Biochemist: Which surface does this minibinder cover on its target, the dTTP/UTP pyrophosphatase from Chloroflexota?

The target sequence is: MLPDGLILASASPRRQQLFSLLGVPFSSLRADVEENRGHGEKPEEMVCRLSRTKAEALAEDYSERLIVAADTIVVLDGQVLGKPADADEATAMLRRLRGREHLVLSGLTALGLSTGQQATELAQTTVWMRPYSDEEISCYVASADPLDKAGAYAIQHQEFNPVACIQGCYASVMGLPLCHLARALSRLGLTLPVDVPRVCQGFTGHRCFIAKGILRATI

The starting binder is: DDDDDDDDDDKEEIKKLMYLLFLSYVKGEEFDEKVVDKLEEYYDYERLDKFNSSLEFYIKQNGITDLKGAREKFQRFLEEFDRKYNFF

Modelled complex:
């Protein structure tokens, strides 16, 4: 138990909502870092590095706190798809993703500077997109919902409903893989006061078959 | 020869167990742990996860909220799912 609570190094409303399910006190703080891909860096390495860099950005100012940071990227044919710059780019991304699979990678780091504790986790999810129409894309892009999201989509968007199926962690596609986080915290000796799979499924409405495998470290 | 018979019996059992998951979704009920445990004897977590998410999104996309025509709707789902993903 950490007496002062945790720090979530994120301004993302989605990550804040997901983190709040864990039943522990926390503060949310923005951690601005350069998100450029390193030369020759694989997407898996990039997302883990960015999660560490975000946690480290707050570490000196909050050295007595446990800091949790995450980074989430969408990867299509080896290319990282960031947040679209505008409506035209969002449309282009959604057309590229249409009717096929891509990867969503979330890197997650828990860091305690004064204790020397650190754990980094990688969540990998394959996502298959529906063959949605150009009209569906146009309506969704007009809502502006895609502009602050990697790959220009949200799995939970009810009207657009872009995903046909997944293989992996639903919460990771939303931006914070809660079972991987629970595993990382357990490695640092912290036990969460909630049944993480139950609270996650209750919030997302997605029934999950992989939580046991993640928590038992068999996947 | 015995292996061939077991495979056909296994596929029929799997489809029956999967139909029970479908019914639980439509009724808004939690999955029966015995059904889940039995399915885990046939498929790993990742393969079950693909089936489960596809079923969930099929139910949502098609607005399935009651048990009217449940067997027919589930059979249609299975045919579409297997055709798309060559799952069985």
């Amino acid at each position: 138990m950490l007496p002062d609570g945790l720090i979530l190094a994120s301004a993302s409303p989605r990550r804040q909502q997901l983190f709040s399910l864990l039943g522990v006190p926390f503060s949310s703080l923005r951690a601005d870092v350069e998100e450029n891909r390193g030369h020759g860096e694989k997407p898996e390495e990039m997302v883990c590095r960015l999660s560490r860099t975000k946690a480290e950005a707050l570490a000196e100012d909050y050295s007595e706190r446990l800091i949790v940071a995450a980074d989430t990227i969408v990867v299509l044919d080896g290319q990282v798809l960031g947040k679209p710059a505008d409506a035209d780019e969002a449309t282009a991304m959604l057309r590229r993703l249409r009717g096929r699979e891509h990867l969503v990678l979330s890197g997650l780091t828990a860091l305690g500077l004064s204790t020397g504790q650190q754990a980094t986790e990688l969540a990998q999810t394959t996502v298959w997109m529906r063959p949605y129409s150009d009209e569906e894309i146009s309506c969704y892009v007009a809502s502006a919902d895609p502009l602050d999201k990697a790959g220009a989509y949200a799995i939970q968007h009810q009207e657009f409903n872009p995903v046909a199926c997944i293989q992996g962690c639903y919460a990771s596609v939303m931006g914070l893989p809660l079972c991987h986080l629970a595993r990382a915290l357990s490695r640092l000796g912290l036990t969460l006061p909630v049944d993480v799979p139950r609270v996650c499924q209750g919030f997302t409405g997605h029934r999950c078959f992989i939580a046991k495998g993640i928590l038992r470290a068999t996947i | 020869d015995d292996d061939d018979d077991d495979d056909d019996d296994d596929k029929e059992e799997i489809k029956k167990l999967m139909y029970l998951l479908f019914l639980s979704y439509v009724k808004g009920e939690e999955f029966d742990e015995k059904v889940v445990d039995k399915l885990e004897e046939y498929y790993d977590y990742e393969r079950l996860d693909k089936f489960n998410s596809s079923l969930e999104f099929y139910i949502k996309q098609n607005g399935i909220t009651d048990l009217k025509g449940a067997r027919e709707k589930f059979q249609r789902f299975l045919e579409e799912f297997d055709r798309k993903y060559n799952f069985f």

Structural biologist: It covers the target's strand from A164 to Q167, a loop bearing H206, R207 and F209, and the helix that follows, mainly using its own third helix. The binder has 88 residues, so every higher number here belongs to the target. All structures and effects are computed, and none is measured by experiment.

Biochemist: The first round is S24T+L48V+K60E. What happens?

Structural biologist: The binder's L48 rests against target F209, S24 grazes R207, and K60 has no regular partner. The combination is predicted to impair binding, and the variant cannot be placed reliably. Shorter valine may cover F209 less well, but the three effects cannot be separated.

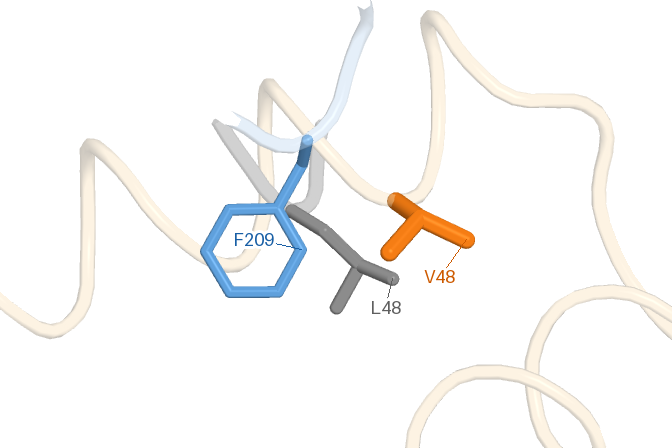
L48V beside target F209, with the old side chain gray, the new one orange and target residues blue. In every panel, a dashed line is a polar contact in that particular model; the text counts only contacts that most of the models share.

Biochemist: What about F57Y?

Structural biologist: F57 lies against the target's A164 and C165. Predicted affinity is essentially unchanged, so phenylalanine stays. Tyrosine covers the same pair, suggesting that either ring suits this strand.

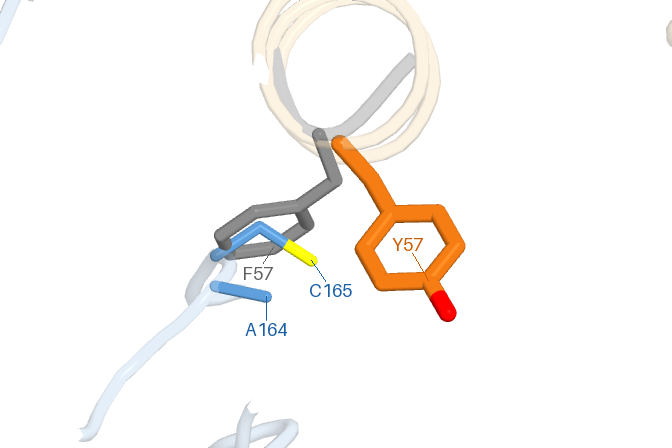
F57Y with target A164 and C165.

Biochemist: And E29Q, in a binder loop?

Structural biologist: E29 hydrogen-bonds to target R207 through its own backbone. The substitution is expected to neither help nor hurt, and is not kept. Glutamine makes the same bond, which presumably has little need of the side chain's charge.

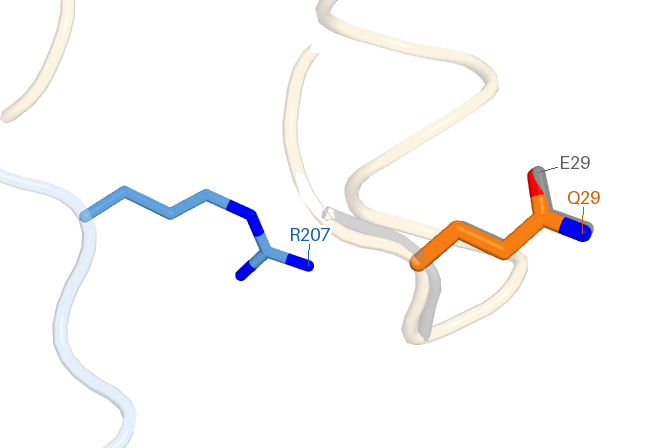
E29Q with target R207.

Biochemist: What does N52F do?

Structural biologist: N52, on the third helix, hydrogen-bonds to the backbone of target R207 and touches F209. Predicted binding stays about level, and asparagine remains. Phenylalanine keeps the F209 contact without the hydrogen bond, and the binder shifts: its Y25 and E29 leave R207, while E33 forms a salt bridge there and E46 reaches I219. The gains may offset the losses.

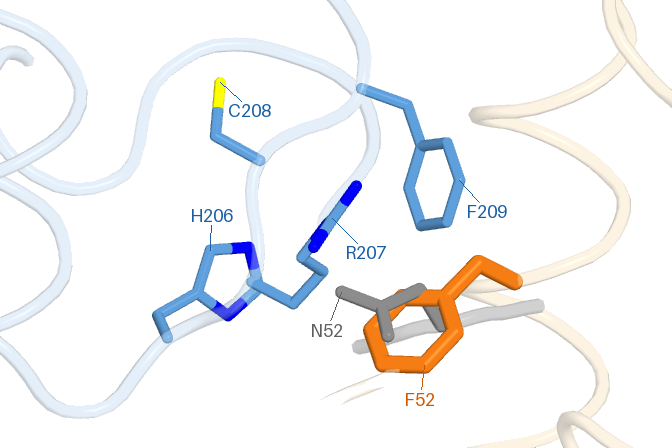
N52F with target H206, R207, C208 and F209.

Biochemist: How does Y25E+D49N+K60Q fare?

Structural biologist: Y25 leans on target R207, D49 touches I210 and hydrogen-bonds to the G168 backbone, and K60 has no lasting contact. Predicted affinity decreases sharply, leaving no trustworthy arrangement of the complex. Losing the ring at 25 or the charge at 49 could be responsible, though neither is isolated.

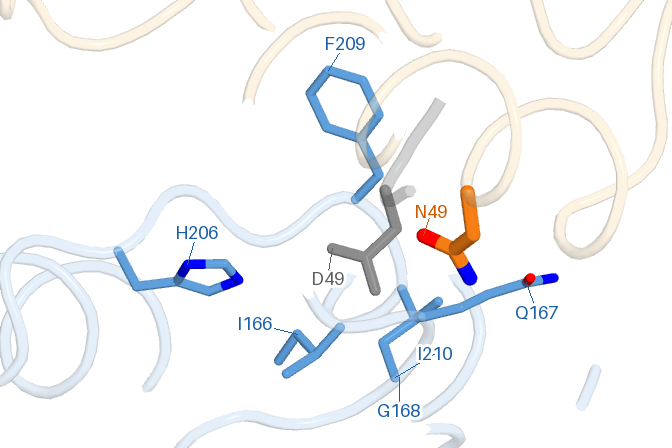
D49N with target Q167, G168, F209 and I210.

Biochemist: Back at position 52, what about N52L?

Structural biologist: It again replaces the asparagine that meets the target's R207 backbone and F209. This variant is a poorer predicted binder, with an uncertain placement. Phenylalanine also lacks the hydrogen bond and is tolerated, so that loss alone is no explanation. Perhaps an aromatic ring compensates beside F209 in a way that branched leucine cannot.

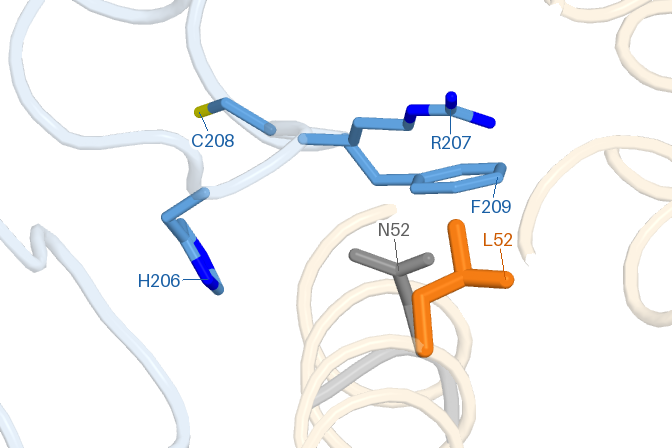
N52L with target H206, R207, C208 and F209.

Biochemist: What comes of G28Y?

Structural biologist: G28 sits in a binder loop, just brushing target R207. Tyrosine is predicted to diminish binding greatly, and no dependable complex emerges. Glycine allows backbone angles that other residues resist, so the loop may need that freedom, or may lack room for a ring.

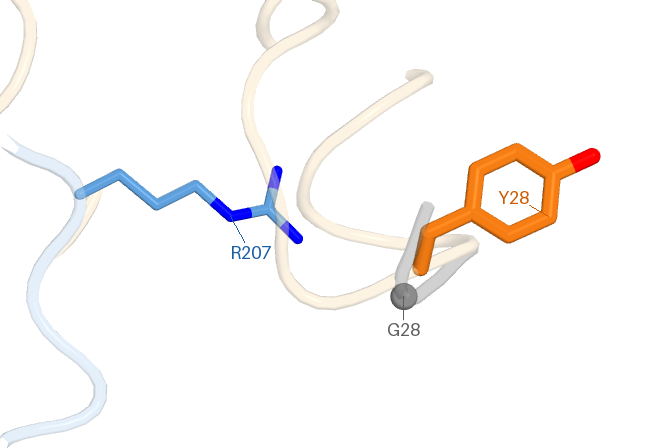
G28Y with target R207.

Biochemist: And Y45K?

Structural biologist: Y45, early in the third helix, lies against I210 and G213 of the target's helix. The substitution is expected to hurt. Lysine only skims F209 and I210, probably because a thin, flexible chain cannot cover the flat surface over a glycine as a ring does.

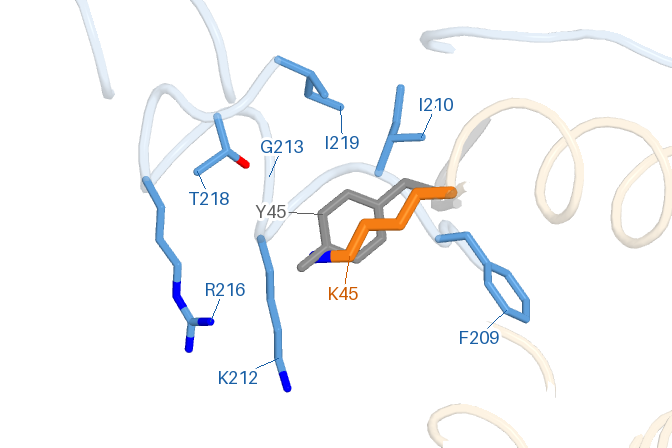
Y45K with target F209, I210, K212, G213 and R216.

Biochemist: Does S54W change anything?

Structural biologist: S54 has only a glancing contact with target C165. Predicted affinity holds about steady, so the starting sequence is still the best design so far. Tryptophan finds no consistent partner, suggesting that its bulk stays outside the interface.

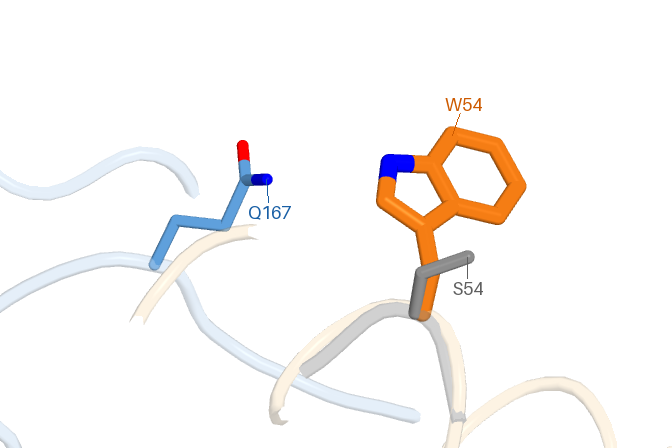
S54W with target Q167.

Biochemist: What about its neighbor, with S53A?

Structural biologist: S53 touches target C165 and hydrogen-bonds to the I166 backbone. Alanine is predicted to improve binding and is carried forward. It sits against Q167, and nearby contacts adjust: binder D49 also meets Q167, E46 reaches I219, and E56 trades its hydrogen bond to H206 for contact with C165. The smaller side chain may let the helix settle more comfortably against the strand.

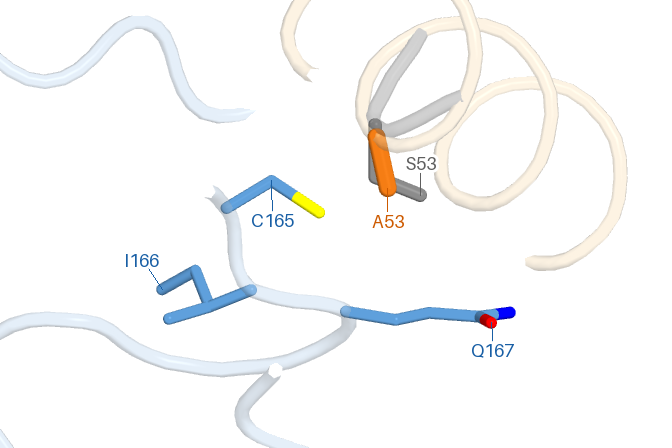
S53A with target C165, I166 and Q167.

Biochemist: On that background, how does E29L+E40I+Y45R do?

Structural biologist: E29 has its backbone bond to target R207, and E40 forms a salt bridge with K212. Y45 now lies over K212 and G213 and hydrogen-bonds to R216. The result is a far poorer predicted binder, with no clear position on the target. Removing an acid and adding arginine near K212 and R216 plausibly creates repulsion, though no single substitution can be blamed.

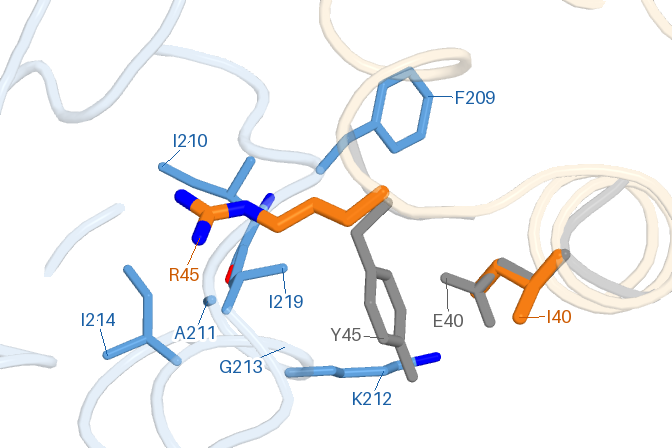
Y45R and E40I with target F209, I210, K212 and G213.

Biochemist: What happens with Q61M?

Structural biologist: Q61, farther along the third helix, makes faint contact with target P131. Predicted affinity increases, so Q61M joins S53A in the best design so far. Methionine lies against R130, where its flexible, nonpolar chain may suit the hydrocarbon part of the arginine.

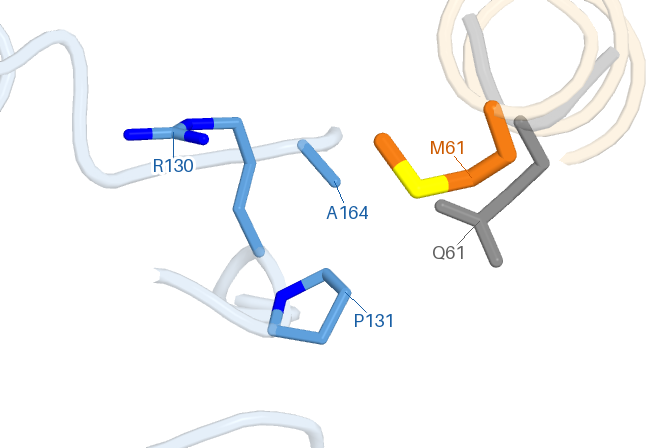
Q61M with target R130, P131 and A164.

Biochemist: And the round with E46Y+K50L+E56W?

Structural biologist: E46 contacts target I219, K50 grazes Q167, and E56 rests on C165. Together the substitutions are expected to hurt badly, and the binder's placement becomes unreliable. Two large rings might crowd the interface, but there are no dependable contacts to confirm that.

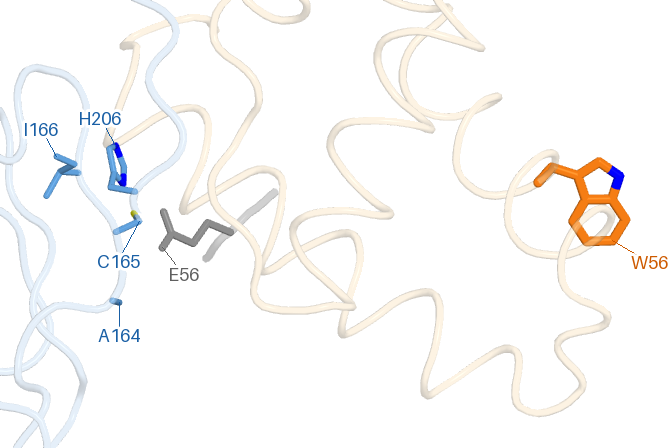
E56W with target A164, C165, I166 and H206.

Biochemist: What about A53S+E56Y+K60R?

Structural biologist: A53 touches target Q167 and E56 touches C165, while K60 now lies along A164 and hydrogen-bonds to the V163 backbone. Predicted binding is much the same, and the set is not adopted. Serine regains its bond to I166, and tyrosine only brushes A164. Arginine bonds to N161 and V163 but lies against the similarly charged R130. Since S53A alone is predicted to help, the other changes may be offsetting its reversal.

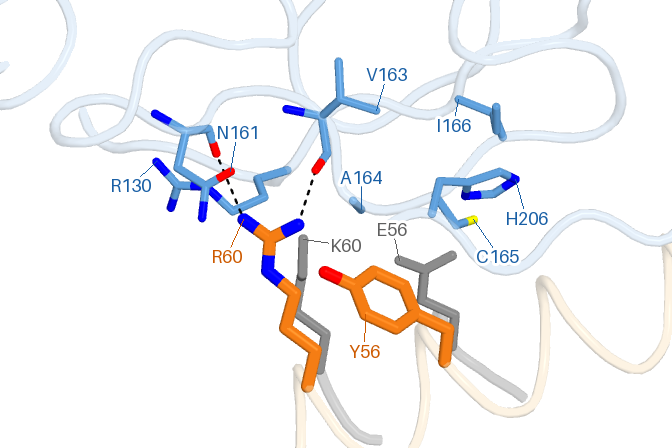
K60R and E56Y with target R130, N161, V163, A164 and C165.

Biochemist: How does E40I+L48R+K50V turn out?

Structural biologist: E40 pairs with target K212, L48 sits against F209, and K50 lightly meets Q167. This set is predicted to impair binding severely, with no credible bound arrangement. A charge beside the F209 ring and a lost salt bridge are both plausible causes. E40I and a change at 48 each appear in earlier unfavorable sets, but never alone.

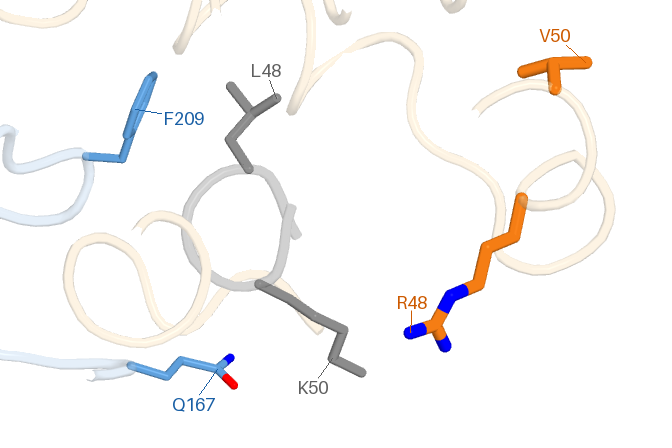
L48R and K50V with target Q167 and F209.

Biochemist: What does D49Y do by itself?

Structural biologist: D49 fits between the target's Q167 and I210 and hydrogen-bonds to the G168 backbone. Predicted affinity decreases steeply, and the complex is no longer well defined. Tyrosine is probably too large for this spot and poorly shaped to reproduce that bond.

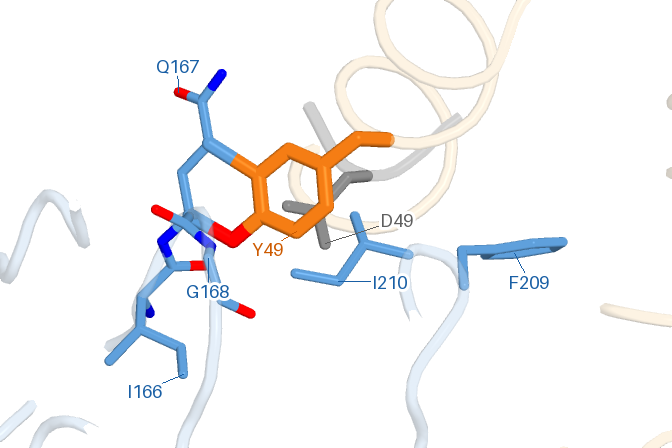
D49Y with target Q167, G168, F209 and I210.

Biochemist: And K16E+F57Y+K60R?

Structural biologist: K16, on the first helix, has no persistent target partner. F57 covers A164 and C165, and K60 touches A164 and bonds to the V163 backbone. The combination is predicted to boost binding, and all three enter the best design so far. E16 stays off the interface and Y57 covers the same pair. R60 bonds to the backbones of both V163 and A164 despite the nearby charge of R130, which binder M61 no longer touches. Arginine's extra hydrogen-bond donors may contribute, but the credit cannot be assigned: earlier, F57Y alone and the other set containing K60R both come out level.

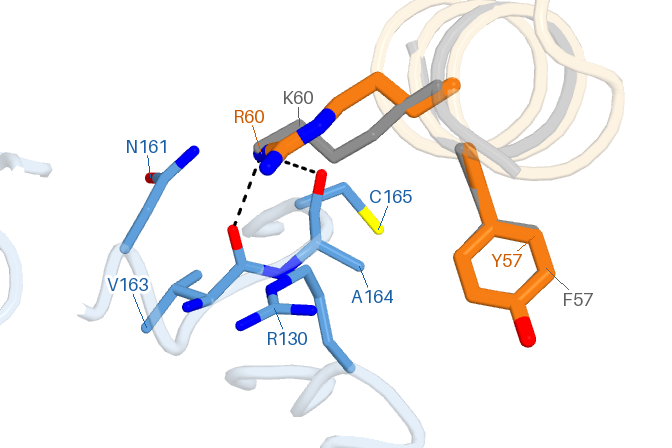
K60R and F57Y with target R130, V163, A164 and C165.

Biochemist: What about D49E?

Structural biologist: D49 still touches target Q167 and I210 and bonds to the G168 backbone. Glutamate is predicted to diminish binding greatly, so aspartate stays. The longer acid keeps those contacts and even adds some with F209, including a backbone hydrogen bond. However, binder Y45 leaves K212, G213 and R216 for I219. The extra methylene may displace that end of the helix, costing more than the local gains return.

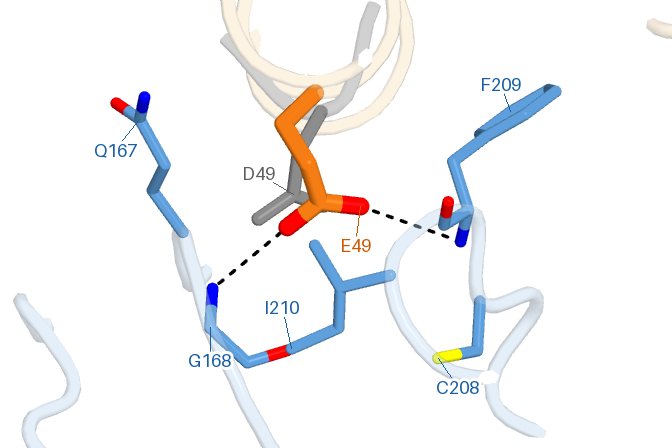
D49E with target Q167, G168, F209 and I210.

Biochemist: Which design is best overall?

Structural biologist: The one carrying K16E+S53A+F57Y+K60R+Q61M. It is a far better predicted binder than the start, and its interface is modelled with confidence. In that model, binder M61 rests against target P131, and D37 joins E40 in pairing with K212.

Its sequence is: DDDDDDDDDDKEEIKELMYLLFLSYVKGEEFDEKVVDKLEEYYDYERLDKFNASLEYYIRMNGITDLKGAREKFQRFLEEFDRKYNFF

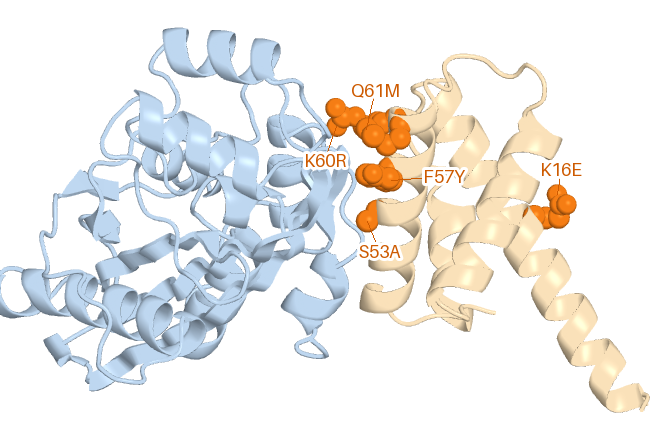
The whole final complex, with the target pale blue, the binder pale orange and side chains that differ from the start as orange spheres.

Biochemist: So what does this target want from a binder?

Structural biologist: The predictions favor a helix that fits closely along the target's strand, with short side chains at the center. That means aspartate at binder position 49, bonding to the G168 backbone, and alanine at 53, against C165 and Q167. Farther along, they accept phenylalanine or tyrosine at 57 and favor methionine at 61, near R130 and P131. Arginine at 60 bonds to the target's backbone, although its own contribution is unresolved.

On the other side, the favored design surrounds target F209 with binder F31, V36, L48 and N52. It lays the Y45 ring over G213 and offers acids at 37 and 40 to K212.

The predictions argue against a longer or bulkier residue at 49, a positive charge at 45, leucine at 52 and tyrosine in place of G28. Changes to E40 and L48 also look risky, though that evidence comes only from combinations. Extra hydrogen bonds are no guarantee: S53A gives one up and predicted affinity increases, while D49E adds one and predicted affinity falls sharply.